User: How can a helical binder grip a site of strands and loops where hydrophobic and aromatic side chains lie among charged ones? The target is an HTH LytTR-type domain-containing protein from Paenibacillus alvei.

Target sequence: MKITVSIDPSGEEGLIMISVKNVLYLEYEKSVNRVLVHTRYHHYFLPGPTKFWVTGLNNSGFFLRFVDRTNAVNLQNILRIDKTRKSITFKGSTKTCVISRRMLNQIVDEFMKIK

Starting minibinder, 72 residues: NKEIEKLKRVLNMLKGIKKGMEEFLAKFEAKKSKGEKLSEDEEEFDEEFKQNLPVVKKGIERVKEKIKKLEQ

Modelled complex:
């Protein structure tokens, strides 16, 4: 499945298509009021709210989970979860995402189910 | 000027995207020229970057023109 994303926050500079399987995590960015779509090498933009995309993609066969108020992780791209640091590393990337204390056990359990 | 500074930040971001795509495409091409096979993931990114790089390049030119017009 592919999604259309903008290369800039306003969408004025163009839209591109990316594969959803290559999405590492979604991040709400308050300063531009946009959802950042993090891939292994770049990030792109979607209009909000983040929950719209998390719900829609999960109902389309993906496994996105909120790890705090602003970040939703694609469980299928997790390489490792560090329980002590409450951090996620991703396959093929140096990017990391922090998990809130509240969500840690749930994210670990769900990751182990799909691993 | 706030608008010019906003456009300059967008320009720098797009240049970073372009550079990253070009570096990976060059790496993939170097592998092919040595007779090495790209992995399945590398083939997908090669296709994706080739498809998307022209849009990024046009976006860079568009932002440059907007800045130029505002500086006149």
């Amino acid at each position: 499945m592919k999604i259309t994303v903008s290369i800039d926050p306003s969408g004025e500079e163009g839209l591109i298509m990316i594969s959803v399987k290559n999405v590492l995590y979604l991040e709400y960015e308050k300063s531009v009021n946009r959802v950042l779509v993090h891939t292994r090498y770049h990030h792109y933009f979607l209009p909000g709210p983040t929950k719209f995309w998390v719900t829609g993609l999960n109902n389309s066969g993906f496994f996105l989970r909120f790890v705090d108020r602003t970040n939703a992780v694609n469980l299928q791209n997790i390489l490792r979860i560090d329980k002590t640091r409450k951090s996620i590393t991703f396959k093929g990337s140096t990017k990391t995402c922090v998990i809130s204390r509240r969500m840690l056990n749930q994210i670990v359990d769900e990751f182990m189910k799909i691993k | 000027n706030k608008e010019i500074e906003k456009l300059k930040r967008v320009l720098n971001m797009l240049k970073g995207i372009k550079k990253g795509m070009e570096e990976f495409l060059a790496k993939f091409e170097a592998k092919k020229s040595k007779g090495e096979k790209l992995s399945e993931d590398e083939e997908e990114f090669d296709e994706e970057f080739k498809q998307n790089l022209p849009v990024v390049k046009k976006g860079i030119e568009r932002v440059k023109e907007k800045i130029k017009k505002l500086e006149q």

Model: It has to cover the nonpolar patches while leaving charges and backbone polar groups with partners or access to water. The starting design presents two helices to this surface. All structures and effects described here come from computer prediction, not from measurement.

User: Binder V55, in the second helix, rests against target G14 and I16. What does V55F do?

Model: The variant is predicted to bind more weakly, and no reliable placement emerges for it. Target G14 has no side chain, so the binder probably sits close to the backbone here, with little room for a ring.

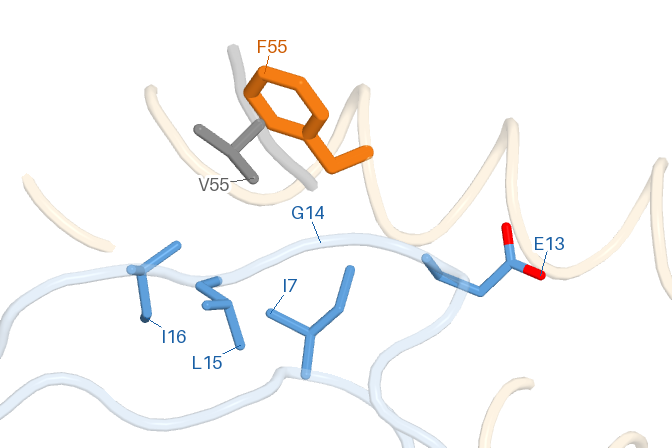
V55F near target E13, G14 and I16, with the old side chain gray, the new one orange and target residues blue. Only one of the repeated predictions is pictured each time, with dashes for its possible hydrogen bonds; a bond that most other predictions lack is treated as absent in the text.

User: What about G20T/V55W? Binder G20, in the first helix, only grazes target H42, while V55 has the contacts just described.

Model: The calculation disfavors the pair and leaves its position on the target uncertain. Tryptophan may crowd the same spot as phenylalanine, but the threonine could also contribute.

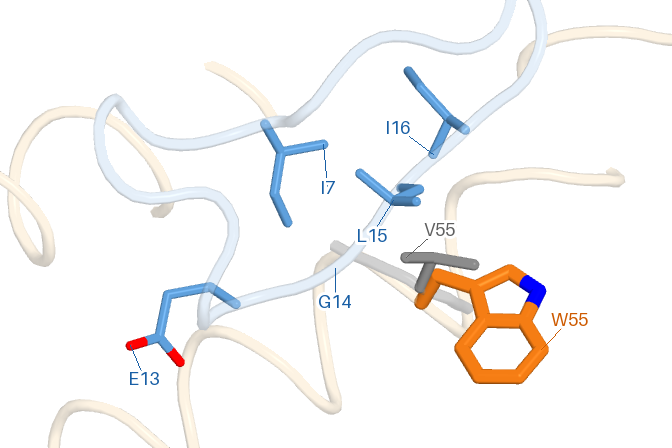
V55W, laid onto the earlier design's pose, near target G14 and I16.

User: Binder R62, in the second helix, forms a salt bridge with target E13 and hydrogen-bonds to its backbone. How does R62F fare?

Model: Predicted binding is reduced, with no dependable model of the complex. Phenylalanine can make neither polar interaction, and a bulky nonpolar ring probably suits this acidic loop poorly.

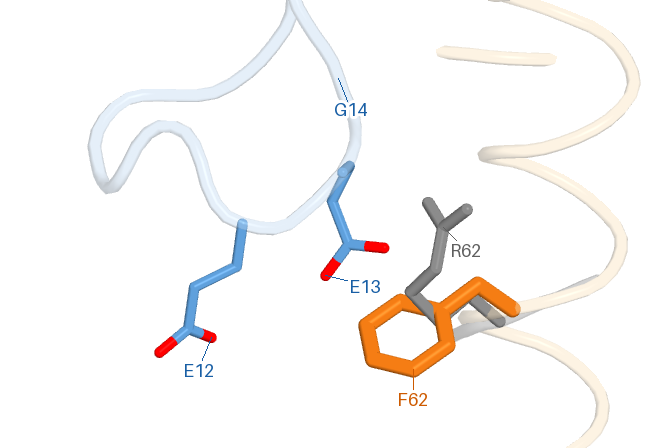
R62F beside target E12, E13 and G14.

User: And R62Y, replacing that same partner of target E13?

Model: This too is predicted to bind more weakly, and its pose is unresolved. Adding a hydroxyl apparently does not make a ring acceptable here.

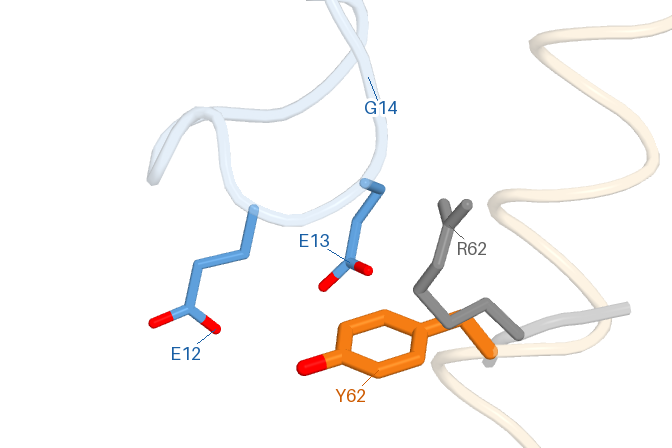
R62Y beside target E12, E13 and G14.

User: E44D/R62T changes two second-helix residues. Binder E44 hydrogen-bonds to target S19 and pairs with target K21, while R62 holds target E13. What happens?

Model: Predicted binding is essentially unchanged, so the starting sequence remains the working design. Binder D44 lies against target K21, and T62 just brushes target E13. Either the arginine is dispensable when its replacement is small, or the two mutations offset each other.

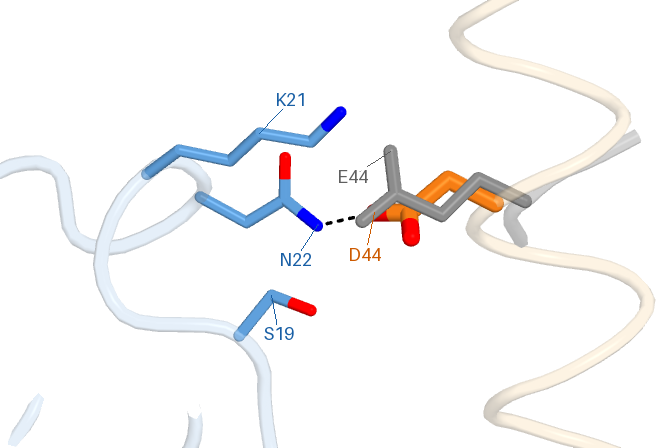
E44D near target S19, K21 and N22.

User: Binder L14, in the first helix, contacts target I7 and E13. Binder K66, in the second, forms salt bridges with target E12 and E13. What about L14M/K66R?

Model: The variant is disfavored by the calculation, which finds no convincing arrangement. Both mutations preserve the general chemistry, so shape may matter, but neither can be singled out.

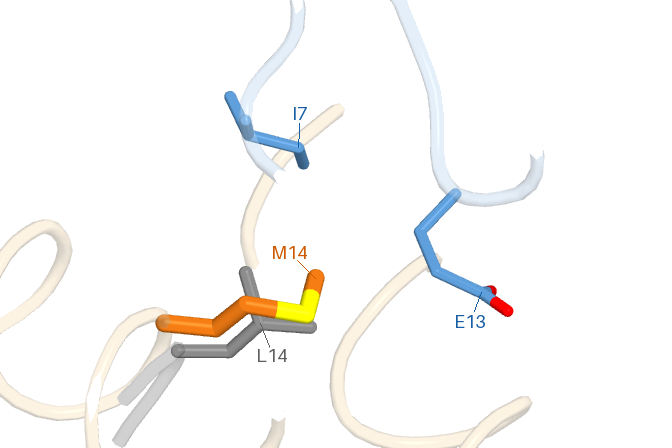
L14M near target I7 and E13.

User: What if V55M puts a flexible chain where valine meets target G14 and I16?

Model: Weaker binding is predicted, again without a trustworthy pose. Methionine is hydrophobic but longer than valine, which supports the inference that space is limited.

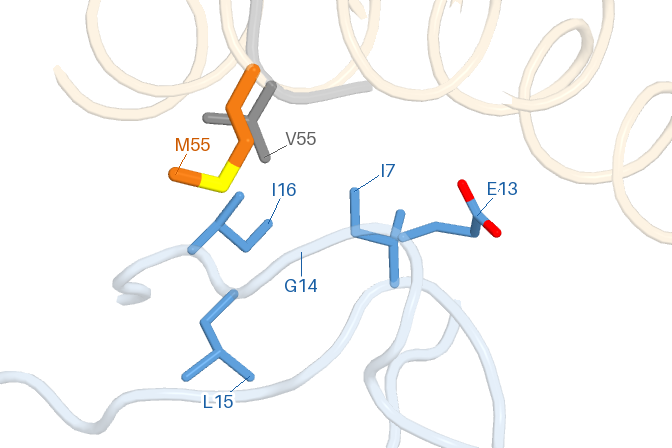
V55M near target E13, G14 and I16.

User: Binder F24, in the first helix, lies against target Y41. What does F24V do?

Model: The variant is predicted to bind more tightly and becomes the working design. Valine still touches target Y41, and a salt bridge appears between binder D41 and target R40. The smaller side chain may let the neighboring helix settle closer to this loop.

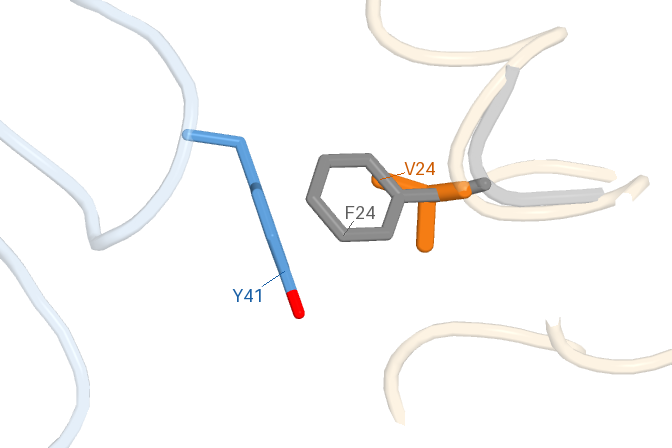
F24V beside target Y41.

User: Binder G59, in the second helix, makes only glancing contact with target E13. How about G59V?

Model: Predicted binding is sharply reduced, and the binder cannot be placed with confidence. Glycine probably allows a close approach to the target loop that a branched side chain obstructs. Little contact need not mean spare room.

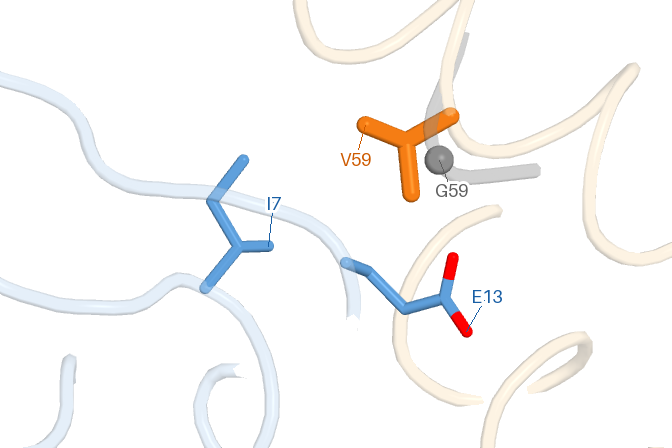
G59V near target I7 and E13.

User: What about E44D alone? Binder E44 still hydrogen-bonds to target S19, and both touches and ion-pairs with target K21.

Model: The calculation favors it, and it joins F24V in the working design. Aspartate stays against target K21 but loses the hydrogen bond and, in this model, the salt bridge. The contacts do not explain the gain, though a shorter side chain may cost less flexibility to hold in place.

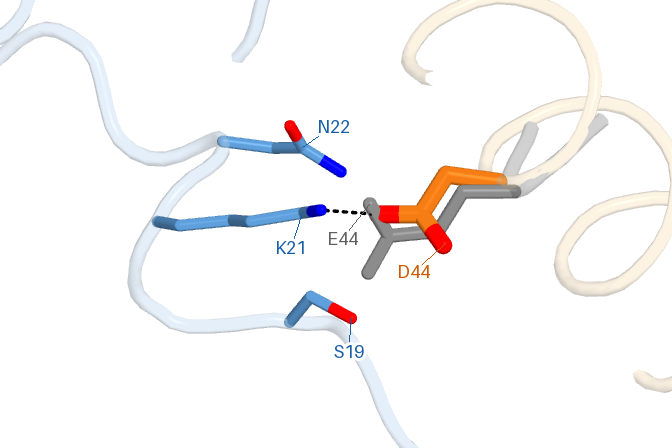
E44D beside target S19, K21 and N22.

User: In V10I/D44E, binder V10 in the first helix starts out skimming target D8 and E13, and D44 lies against target K21. What follows?

Model: Predicted binding is reduced. Binder I10 makes the same faint contacts, while E44 regains the salt bridge to target K21. That agrees with a preference for aspartate, although the isoleucine's share is unknown.

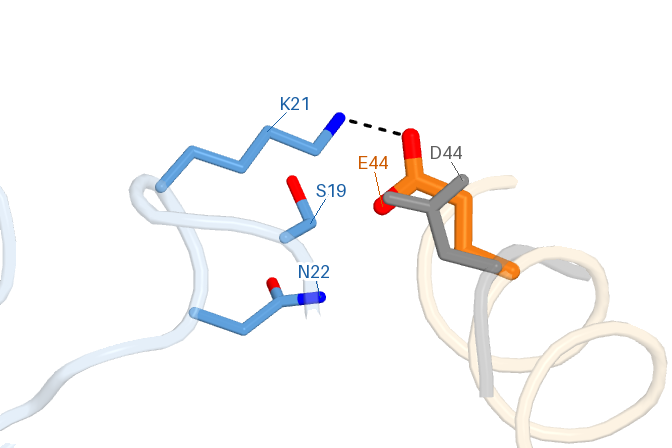
D44E beside target S19, K21 and N22.

User: Binder F49, in the second helix, sits against target Y41 and H42. What does F49Y give?

Model: It is predicted to bind more weakly. Tyrosine keeps both contacts but makes no hydrogen bond to the target. In this setting, its hydroxyl may give up water without gaining a partner.

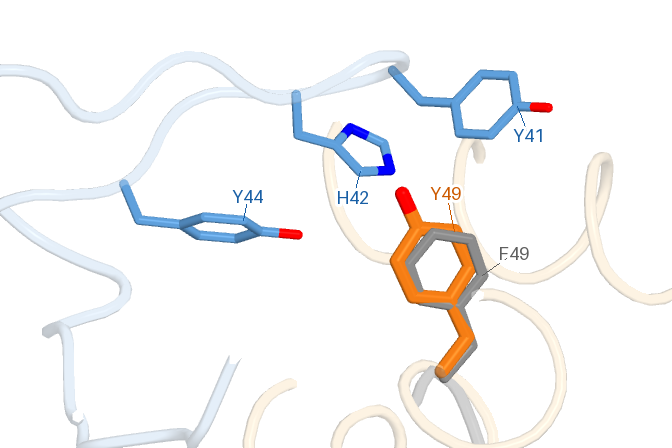
F49Y among target Y41, H42 and Y44.

User: And V63L, where the second helix's valine touches target E13?

Model: Predicted binding stays about the same, and the working design keeps valine. Leucine touches the same glutamate, which probably offers little additional nonpolar surface to cover.

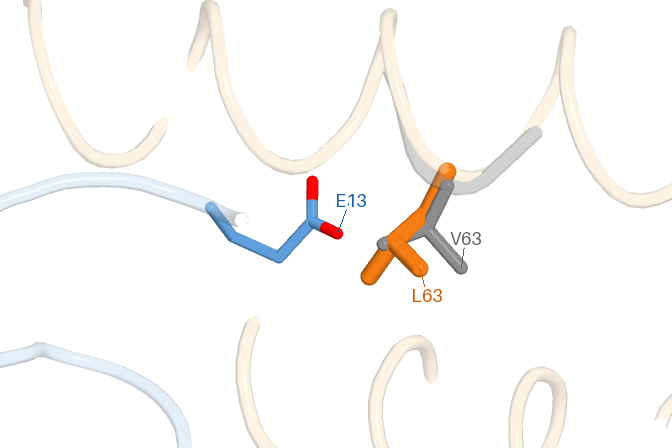
V63L beside target E13.

User: Binder N52, in the second helix, contacts target I16 and hydrogen-bonds to the backbone of target M17. What about N52A?

Model: The calculation strongly disfavors it. Alanine still touches target I16, but the backbone bond is gone, as is one from binder E48 to the backbone of target S19. New contacts appear: binder M21 and E48 reach target Y44, and binder E47 pairs with target K2. This suggests that the binder shifts once the asparagine no longer anchors it to the strand.

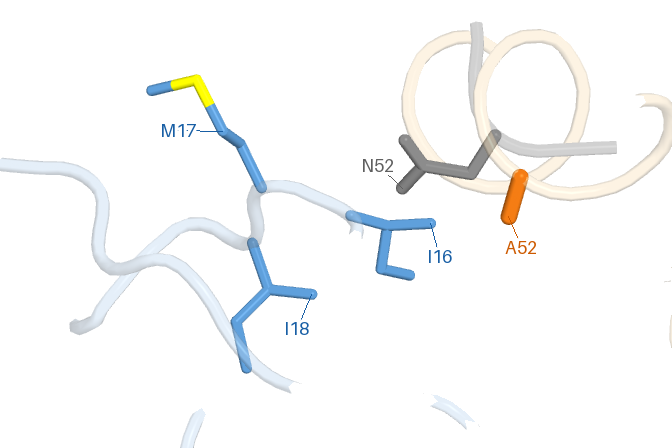
N52A along target I16, M17 and I18.

User: How does I17L/F49Y fare? Binder I17, in the first helix, contacts target H42, and F49 contacts target Y41 and H42.

Model: Predicted binding is greatly improved, and both mutations enter the working design. Binder L17 reaches target I7, H42 and Y44, while Y49 keeps its ring contacts and now hydrogen-bonds to target H42. Binder M13 also gains contact with target P9.

Since F49Y alone is disfavored on the same background, leucine may adjust the packing so that the hydroxyl finds a partner. I17L is not tested alone, so whether it needs the tyrosine is unknown.

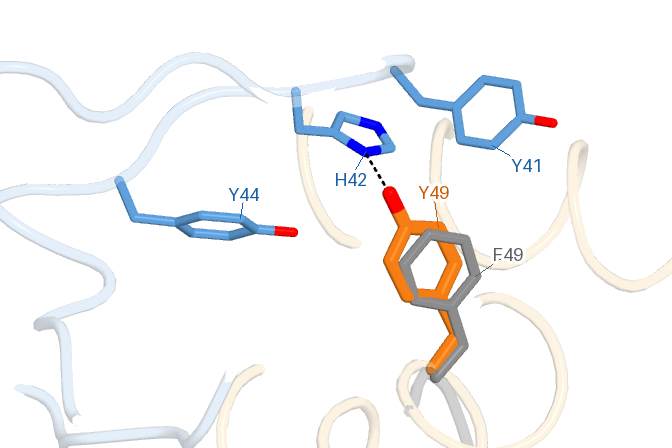
F49Y with target Y41, H42 and Y44.

User: What about N52F/V55D? Binder N52 touches target I16 and bonds to the target M17 backbone, while V55 covers target G14 and I16.

Model: The pair is predicted to bind much more weakly. Binder F52 lies on target I16 and M17 without the hydrogen bond, and D55 has no persistent target contact. Binder V56 also loses target I7, and binder K66 loses its salt bridge to target E12. Removing a polar anchor and putting charge beside a nonpolar patch could each be responsible.

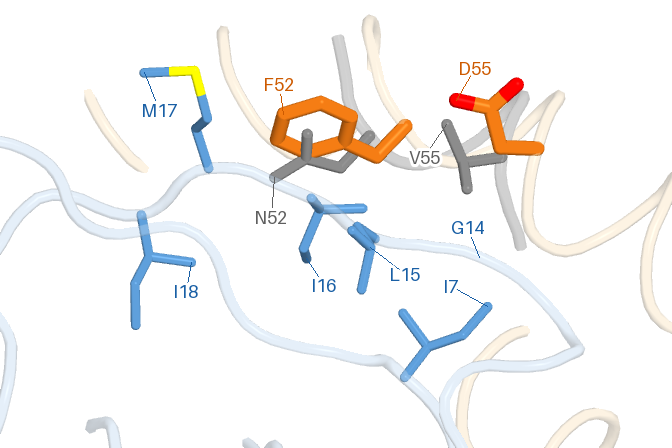
N52F/V55D near target G14, I16, M17 and I18.

User: Binder V56, in the second helix, rests on target I7. What does V56T do?

Model: Predicted binding is reduced, so valine stays. Threonine only grazes target I7. Its shape resembles valine's, but swapping a methyl for a hydroxyl probably weakens the hydrophobic contact.

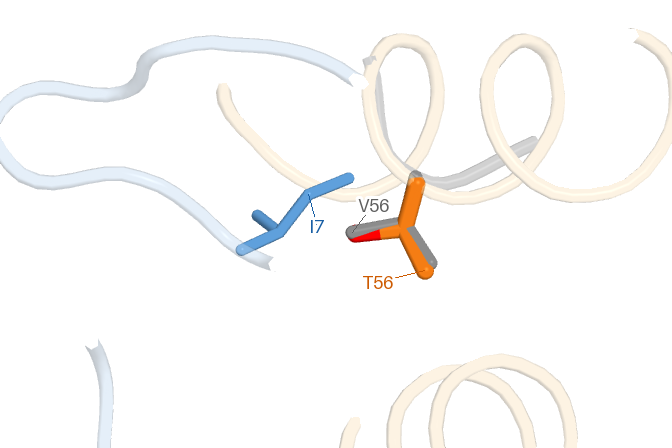
V56T beside target I7.

User: Which design comes out best overall?

Model: The one carrying I17L/F24V/E44D/F49Y. It is predicted to bind far more tightly than the start, and its interface is modelled with confidence.

Final sequence: NKEIEKLKRVLNMLKGLKKGMEEVLAKFEAKKSKGEKLSEDEEDFDEEYKQNLPVVKKGIERVKEKIKKLEQ

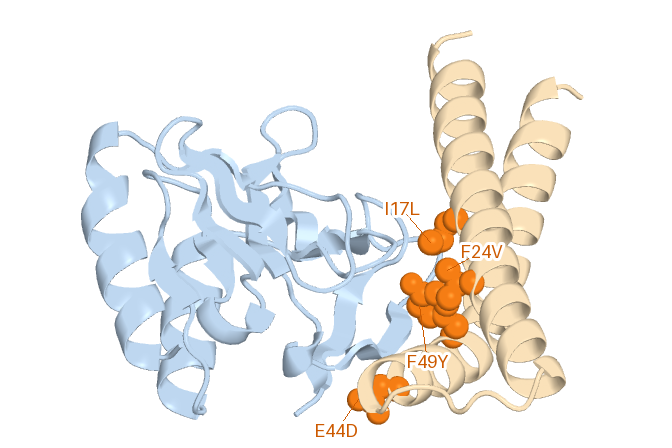
The whole final complex, with the target pale blue, the binder pale orange and side chains that differ from the start as orange spheres.

User: What does this target want from a binder?

Model: The predictions favor closely fitted nonpolar side chains around a few polar anchors. Binder L14, L17 and V56 cover target I7, while binder M13 meets target D8, P9 and F45. Binder V24, F28, F45 and Y49 surround target Y41, with valine preferred to phenylalanine at 24. Tyrosine at 49 bonds to target H42 and is favored only together with leucine at 17.

Along the target strand, the calculation favors asparagine at binder position 52 for its bond to the M17 backbone, and binder E48 makes a similar bond to target S19. Opposite charges meet at the edges: in the final model, binder D41 and D44 form salt bridges with target R40 and K21, while binder R62 and K66 pair with the acidic loop of target E12 and E13.

On the binder, the predictions argue against enlarging V55 or G59, placing an aromatic ring at 62, making 56 polar, or giving up the hydrogen bond at 52.